# Editing an antibody against DNA endonuclease V

The target is DNA endonuclease V from Acionnavirus monteraybay: MTQTQFNFFPTHMFWKFPAVNAKEFISAVNKCSENEIDNTIFKWGSDCVIDRIPLKWEDWMQLMSPNLEYLSKDIGKSFKFIMYDPWISYYKRGHYQEMHDHMMQDLACVFFANSGEGFSRFIFSDRYNVTLNTPIKQLIGYKNVLNVDYAAGDIIFFPGHQLHHVTSHESDVVRKTFACNLAIDVV

The starting binder is an antibody Fv, numbered sequentially along each chain: VH: EVQLVESGGGLVQPGGSLRLSCAASGFTLSSIIIHWVRQAPGKGLEWVASILAKFGFTSYADSVKGRFTISADTSKNTAYLQMNSLRAEDTAVYYCARIQYDSGNTVVGGTFYALAYWGQGTLVTVSS VL: DIQMTQSPSSLSASVGDRVTITCRASQSTKFYVAWYQQKPGKAPKLLIYSDTNLQSGVPSRFSGSRSGTDFTLTISSLQPEDFATYYCQQQDFLVITFGQGTKVEIK

Every structure and outcome here is a computed prediction, and none has been confirmed by experiment.

## 1. VH F55Y/N105H

Would you keep VH F55Y/N105H or drop it? Drop it; predicted binding suffers badly against the starting design, our incumbent. VH Phe55, in CDR-H2, rests against the target's helical residues Ala28, Asp59, Trp60 and Leu63. VH Asn105, in CDR-H3, touches target Trp57 and hydrogen-bonds to the backbone of Met83. The candidate cannot be placed reliably on the target, and we cannot tell which edit is responsible.

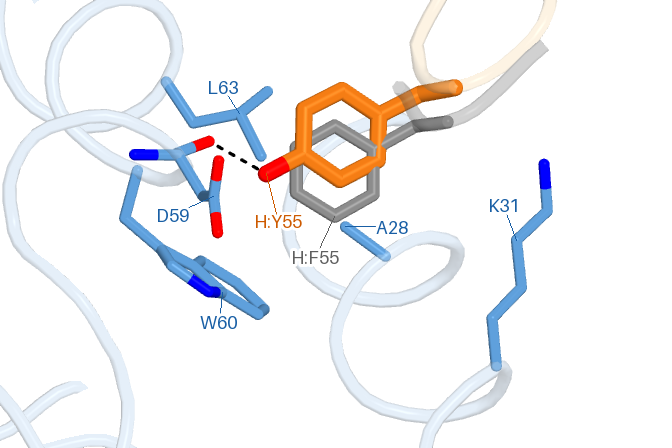
VH F55Y near target Ala28, Asp59, Trp60 and Leu63, with the old side chain gray, the new one orange and target residues blue. Only one of the repeated predictions is pictured each time, with dashes for its possible hydrogen bonds; only those that persist from model to model count as bonds in the text.

## 2. VH F112L

Tighter or looser binding after VH F112L? Neither, really, in the prediction, so the incumbent stays. This CDR-H3 phenylalanine lies against target Met61, Ser65 and Glu69. Leucine lets go of Met61 but holds the others, suggesting that a smaller hydrophobic side chain is enough here.

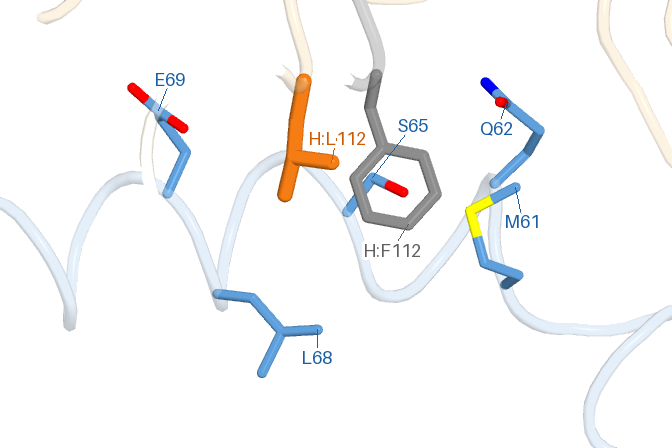
VH F112L beside target Met61, Ser65 and Glu69.

## 3. VH F55R

Does VH F55R make this a better binder? No, it is predicted to be a far worse one. The ring that met target Ala28, Trp60 and Leu63 becomes a long, charged side chain, and no dependable bound arrangement emerges. Target Asp59 offers an opposite charge nearby, but the site's largely hydrophobic character probably matters more.

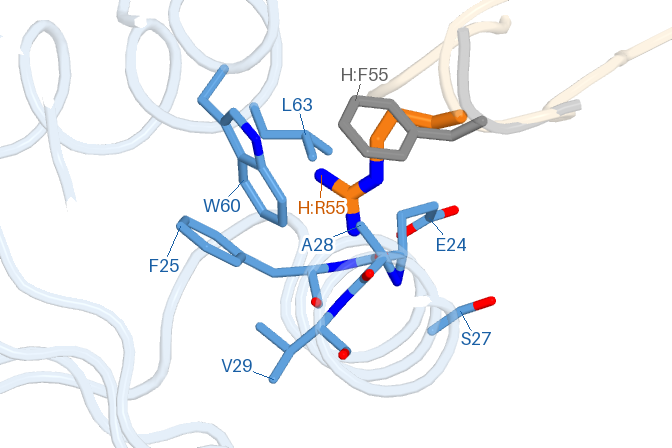
VH F55R, overlaid on the incumbent's pose, near target Ala28, Trp60 and Leu63.

## 4. VH F57S

Is VH F57S one to keep or drop? Drop it; modelled binding suffers. VH Phe57, also in CDR-H2, covers target Glu24, Ser27, Ala28 and Leu63. Serine only grazes Glu24, and the hydrogen bond from VH Ser31 to target Asp59 disappears too. A small polar side chain seems to leave too much of this helical surface uncovered.

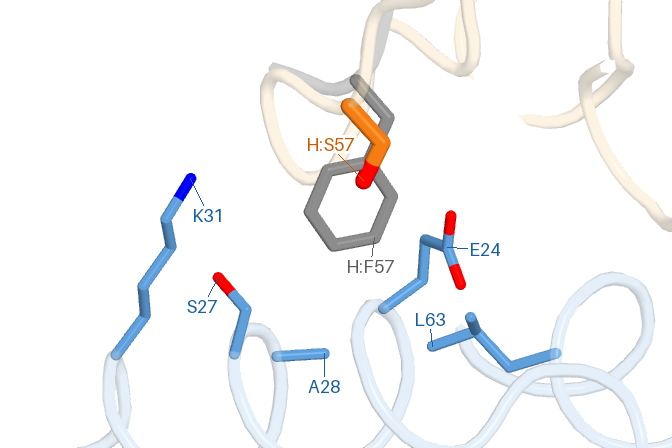
VH F57S beside target Glu24, Ser27, Ala28 and Leu63.

## 5. VH Y101R

Does VH Y101R tighten or loosen binding? The prediction hardly moves, and the incumbent stands. Tyrosine at this CDR-H3 position leans on target Trp57 and Met61. Arginine retains only Met61, perhaps through its aliphatic stem, while VL Phe93 slips off target Pro66. The aromatic ring appears dispensable.

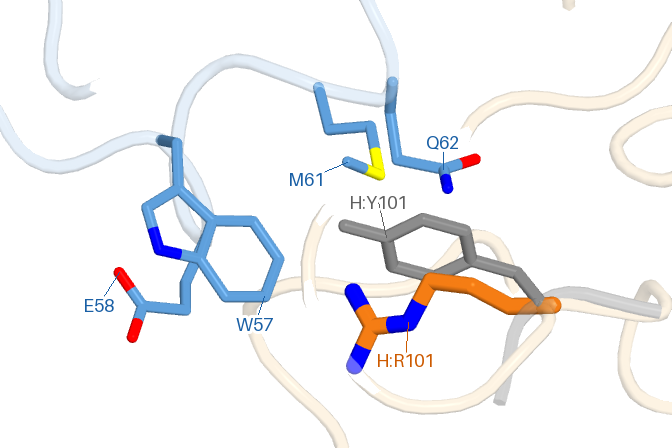
VH Y101R near target Trp57, Glu58 and Met61.

## 6. VH K54Y

Do we get a better binder with VH K54Y? No, it is predicted to be no different, and Lys54 stays. This CDR-H2 lysine forms a salt bridge with target Asp59. Tyrosine lies against the same aspartate and hydrogen-bonds to it, while VH Phe112 picks up target Pro66. A neutral donor can apparently stand in for the charge.

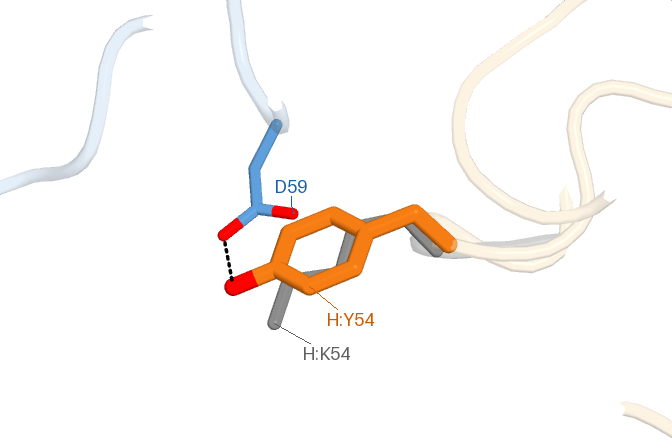
VH K54Y beside target Asp59.

## 7. VH I33Y

Would you keep VH I33Y or drop it? Either way; computed binding doesn't shift, so the incumbent remains. VH Ile33, in CDR-H1, touches target Gln62. Tyrosine preserves that contact and adds a hydrogen bond involving backbone. VH Ile32 also reaches target Gln62 and VH Phe112 reaches Pro66, but VL Phe93 loses Leu63. These added contacts bring no net benefit.

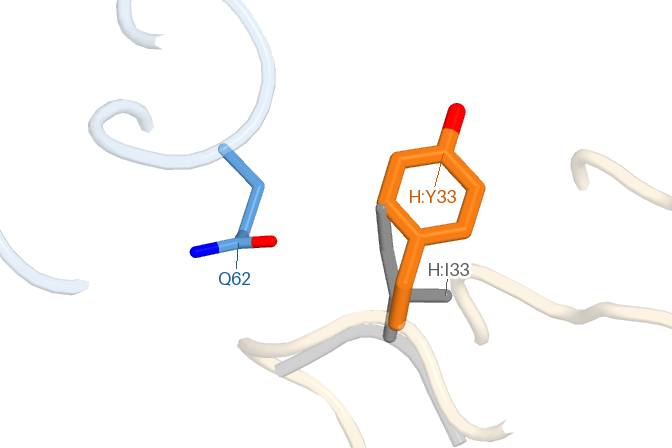
VH I33Y beside target Gln62.

## 8. VH F55V

Tighter or looser after VH F55V? Far looser, by prediction, with no trustworthy placement on the target. Valine is hydrophobic, but it is short and branched, and probably cannot span target Ala28, Trp60 and Leu63 as the ring does. Taken with arginine, it suggests that this position needs both the right shape and nonpolar character.

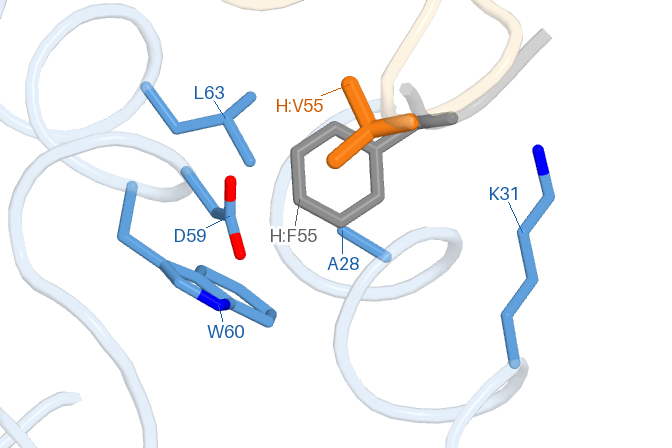
VH F55V near target Ala28, Asp59, Trp60 and Leu63.

## 9. VH I33T/F57K

Does VH I33T/F57K improve the binder? No, predicted binding is far worse. Threonine shrinks the side chain facing target Gln62, and lysine puts a charge where the ring covered target Ala28 and Leu63. The complex is too uncertain to read new contacts from. The serine result makes position 57 a suspect, but neither edit is tested alone.

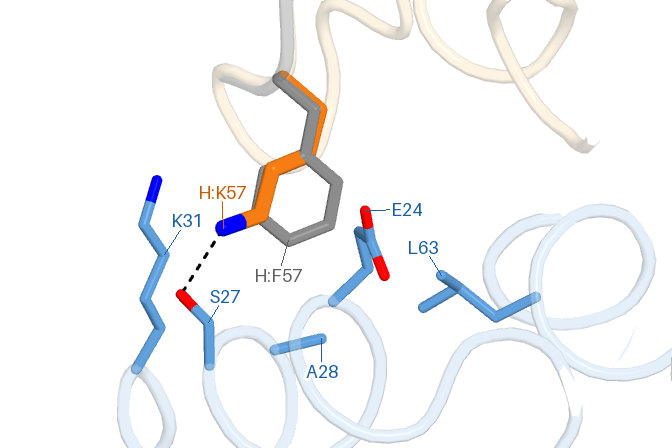
VH F57K near target Glu24, Ser27, Ala28 and Leu63.

## 10. VH N105T/Y113F

Keep or drop VH N105T/Y113F? Either way; predicted binding holds level, and we stay with the incumbent. Both positions lie in CDR-H3. Threonine loses asparagine's side-chain hydrogen bond to target Met83, but preserves the backbone pairing with that strand and adds contact with Ile82. Phenylalanine meets target Pro66 and Glu69 just as tyrosine does, so the hydroxyl seems unnecessary. Elsewhere, VH Phe112 gains target Gln62 and Pro66, VL Phe31 hydrogen-bonds to target Lys73, and VH Ile33 loses target Gln62.

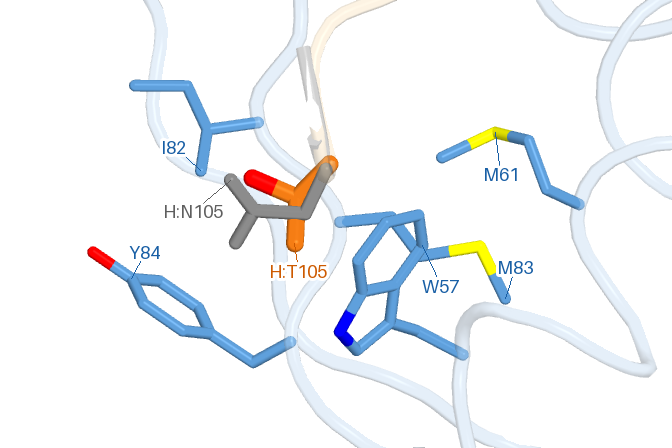
VH N105T beside target Trp57, Ile82 and Met83.

## 11. VH F57Y

Is binding tighter or looser with VH F57Y? Much looser, as modelled. Tyrosine hydrogen-bonds to the backbone of target Glu24 and Ala28, and VH Phe55 gains a hydrogen bond to target Lys31. Yet the ring's snug contact with target Ser27, Ala28 and Leu63 is gone. Accommodating the hydroxyl may displace the ring, at a cost the new bonds cannot repay.

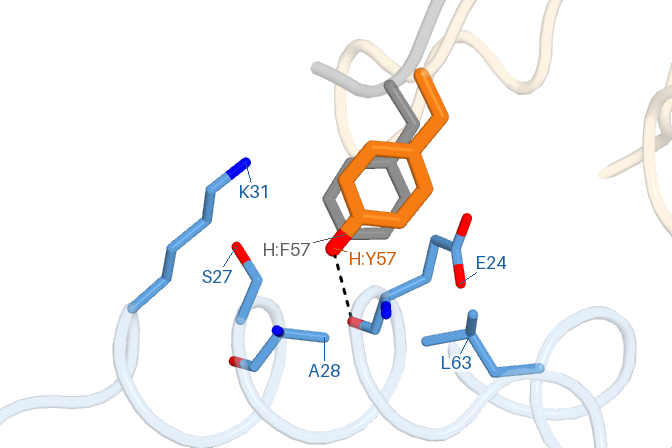
VH F57Y beside target Glu24, Ala28, Lys31 and Leu63.

## 12. VH V108E

Does VH V108E make this a better binder? Yes, it is predicted to, and this candidate becomes the incumbent. Valine at this CDR-H3 position sits against Lys80 on the target's strand. Glutamate keeps the contact and brings an opposite charge, a plausible advantage, although no salt bridge appears. VH Phe112 also gains target Gln62 and Pro66, but it does so in candidate 10 without a net benefit.

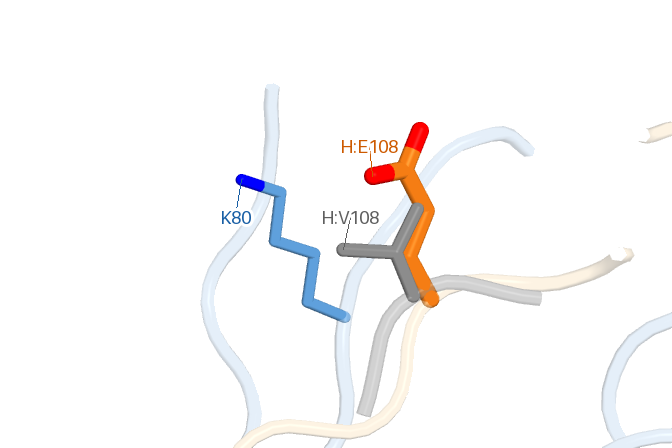
VH V108E beside target Lys80.

## 13. VH F57W

Would you keep VH F57W or drop it? Drop it; computed binding falls far below that of the incumbent carrying V108E. Tryptophan still touches target Glu24 and Leu63 but loses Ser27 and Ala28, and neighbouring VH Phe55 comes away from target Asp59. Like tyrosine, it may be too large to settle where phenylalanine does.

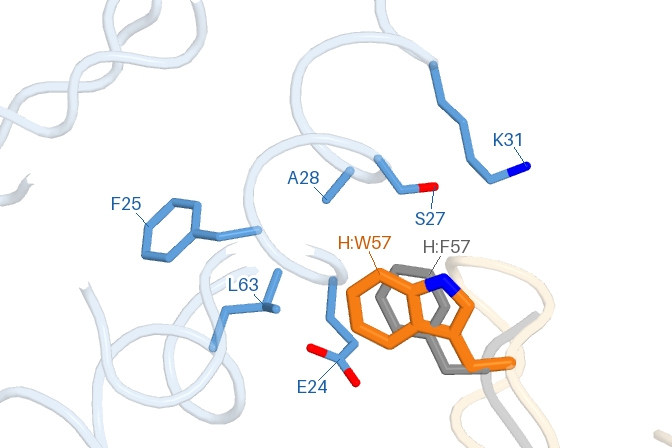
VH F57W beside target Glu24, Ser27, Ala28 and Leu63.

## 14. VH F57L and VL D92E

Tighter or looser after VH F57L with VL D92E? Neither, really; predicted binding is about level, and the incumbent stays. Leucine retains only target Glu24, while VL position 92, in CDR-L3, has no lasting target contact with either acid. VH Phe112 trades target Pro66 for Met61, and VH Asn105 loses its close fit against target Met83. The contacts don't explain why so much loss is tolerated. A compact, nonpolar side chain may suffice at 57, though the VL edit could contribute.

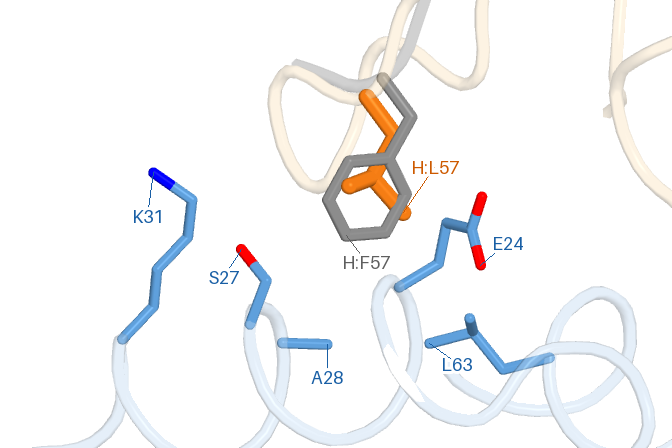
VH F57L near target Glu24, Ala28 and Leu63.

## 15. VH I99N/Y113S

Is the binder better with VH I99N/Y113S? Yes, predicted binding improves, and both edits join V108E in the new incumbent. In CDR-H3, isoleucine only brushes target Gln62, whereas asparagine hydrogen-bonds to it. Tyrosine rests against target Glu69, whereas serine makes a hydrogen bond. VL Tyr32 also gains hydrogen bonds to target Ser72 and the backbone of Lys73. Small polar partners seem to suit these polar helix residues, but the credit belongs to the pair.

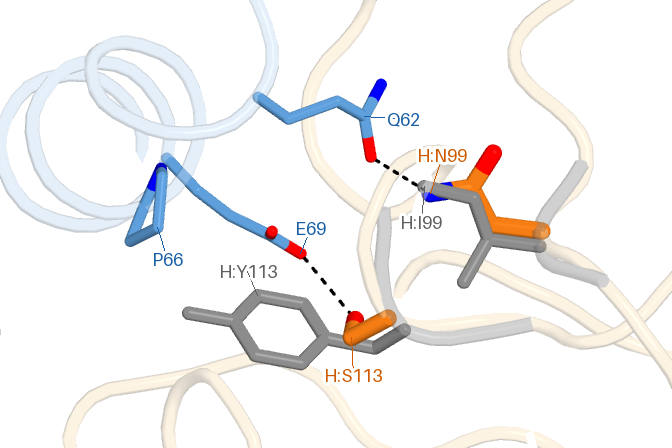
VH I99N/Y113S beside target Gln62, Pro66 and Glu69.

## 16. VH I32Y/G109V

Should we keep VH I32Y/G109V or drop it? Either way; modelled binding doesn't shift, so the incumbent remains. In CDR-H1, tyrosine mostly gives up isoleucine's contact with target Gln62. In CDR-H3, valine turns glycine's glancing approach into close contact with target Glu69, Ser72, Phe79 and Phe81, and pairs backbones with Phe79. VH Val107 and Phe112 also gain contact with target Phe81. However, VH Asn105 loses target Trp57 and its hydrogen bonds to Met83. The loop seems to exchange its grip at one end of the strand for a grip at the other.

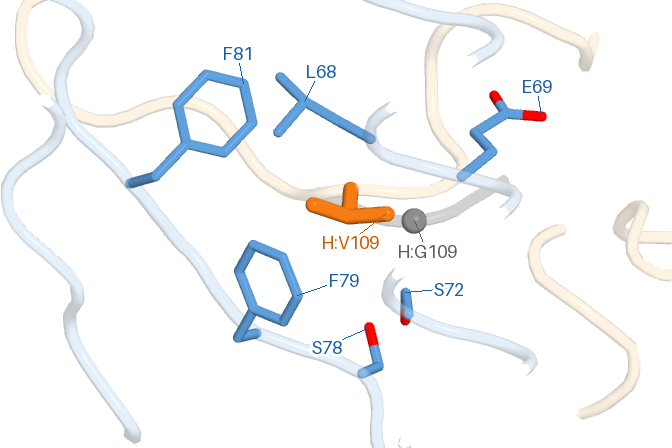
VH G109V beside target Glu69, Ser72, Phe79 and Phe81.

## 17. VH G110I/T111I

Does VH G110I/T111I tighten or loosen binding? It loosens it, in the prediction. In CDR-H3, Ile110 touches target Lys80 but forfeits glycine's backbone hydrogen bond to target Glu69. Ile111 meets target Met61 and Ser65, where threonine only skims Glu69. Meanwhile VH Leu52 and Phe57 both lose target Leu63. The branched side chains may reshape the loop and disturb CDR-H2, though their effects cannot be separated.

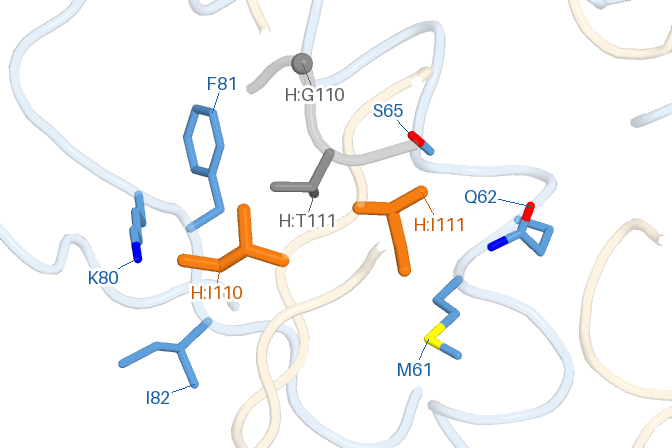
VH G110I/T111I near target Met61, Ser65 and Lys80, with the incumbent overlaid on the candidate's pose.

## What this target wants

The best design is candidate 15, which carries VH I99N/V108E/Y113S and is predicted to bind better than the start, with a confidently modelled interface.

Its sequence is: VH: EVQLVESGGGLVQPGGSLRLSCAASGFTLSSIIIHWVRQAPGKGLEWVASILAKFGFTSYADSVKGRFTISADTSKNTAYLQMNSLRAEDTAVYYCARNQYDSGNTVEGGTFSALAYWGQGTLVTVSS VL: DIQMTQSPSSLSASVGDRVTITCRASQSTKFYVAWYQQKPGKAPKLLIYSDTNLQSGVPSRFSGSRSGTDFTLTISSLQPEDFATYYCQQQDFLVITFGQGTKVEIK

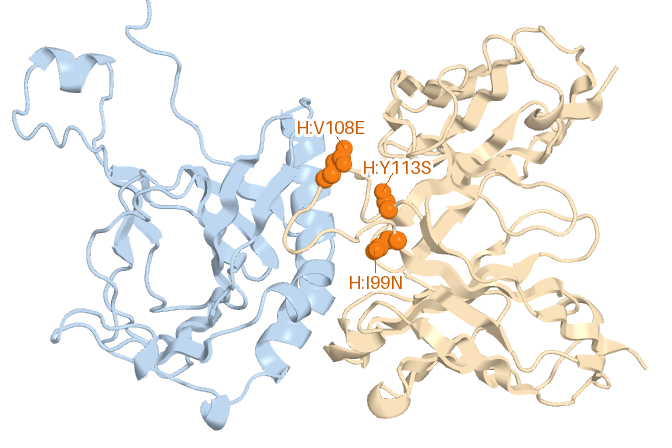
The whole final complex, with the target pale blue, the binder pale orange and side chains that differ from the start as orange spheres.

The predictions favor phenylalanine at VH 55 and 57, covering the helical patch around target Ala28, Trp60 and Leu63. Every candidate that changes 55 fares far worse. At 57, only leucine, alongside a VL edit, holds level; the polar, charged and larger replacements are best avoided.

In CDR-H3, they favor an acid at VH 108 beside target Lys80, and small polar side chains together at VH 99 and 113 for target Gln62 and Glu69. The final model also preserves backbone hydrogen bonds from VH Asn105, Val107 and Gly110 to target Met83, Phe81 and Glu69, and it is safer to avoid adding bulk at 110 and 111 together. VL Tyr32 and Phe93 support the interface, though neither is tested by an edit.

There is more freedom at VH 33, 54, 101 and 112, where a replacement that still reaches a main target partner leaves predicted binding about level. Extra contacts or hydrogen bonds alone are a poor guide, especially when they come at the expense of the fit of the CDR-H2 rings.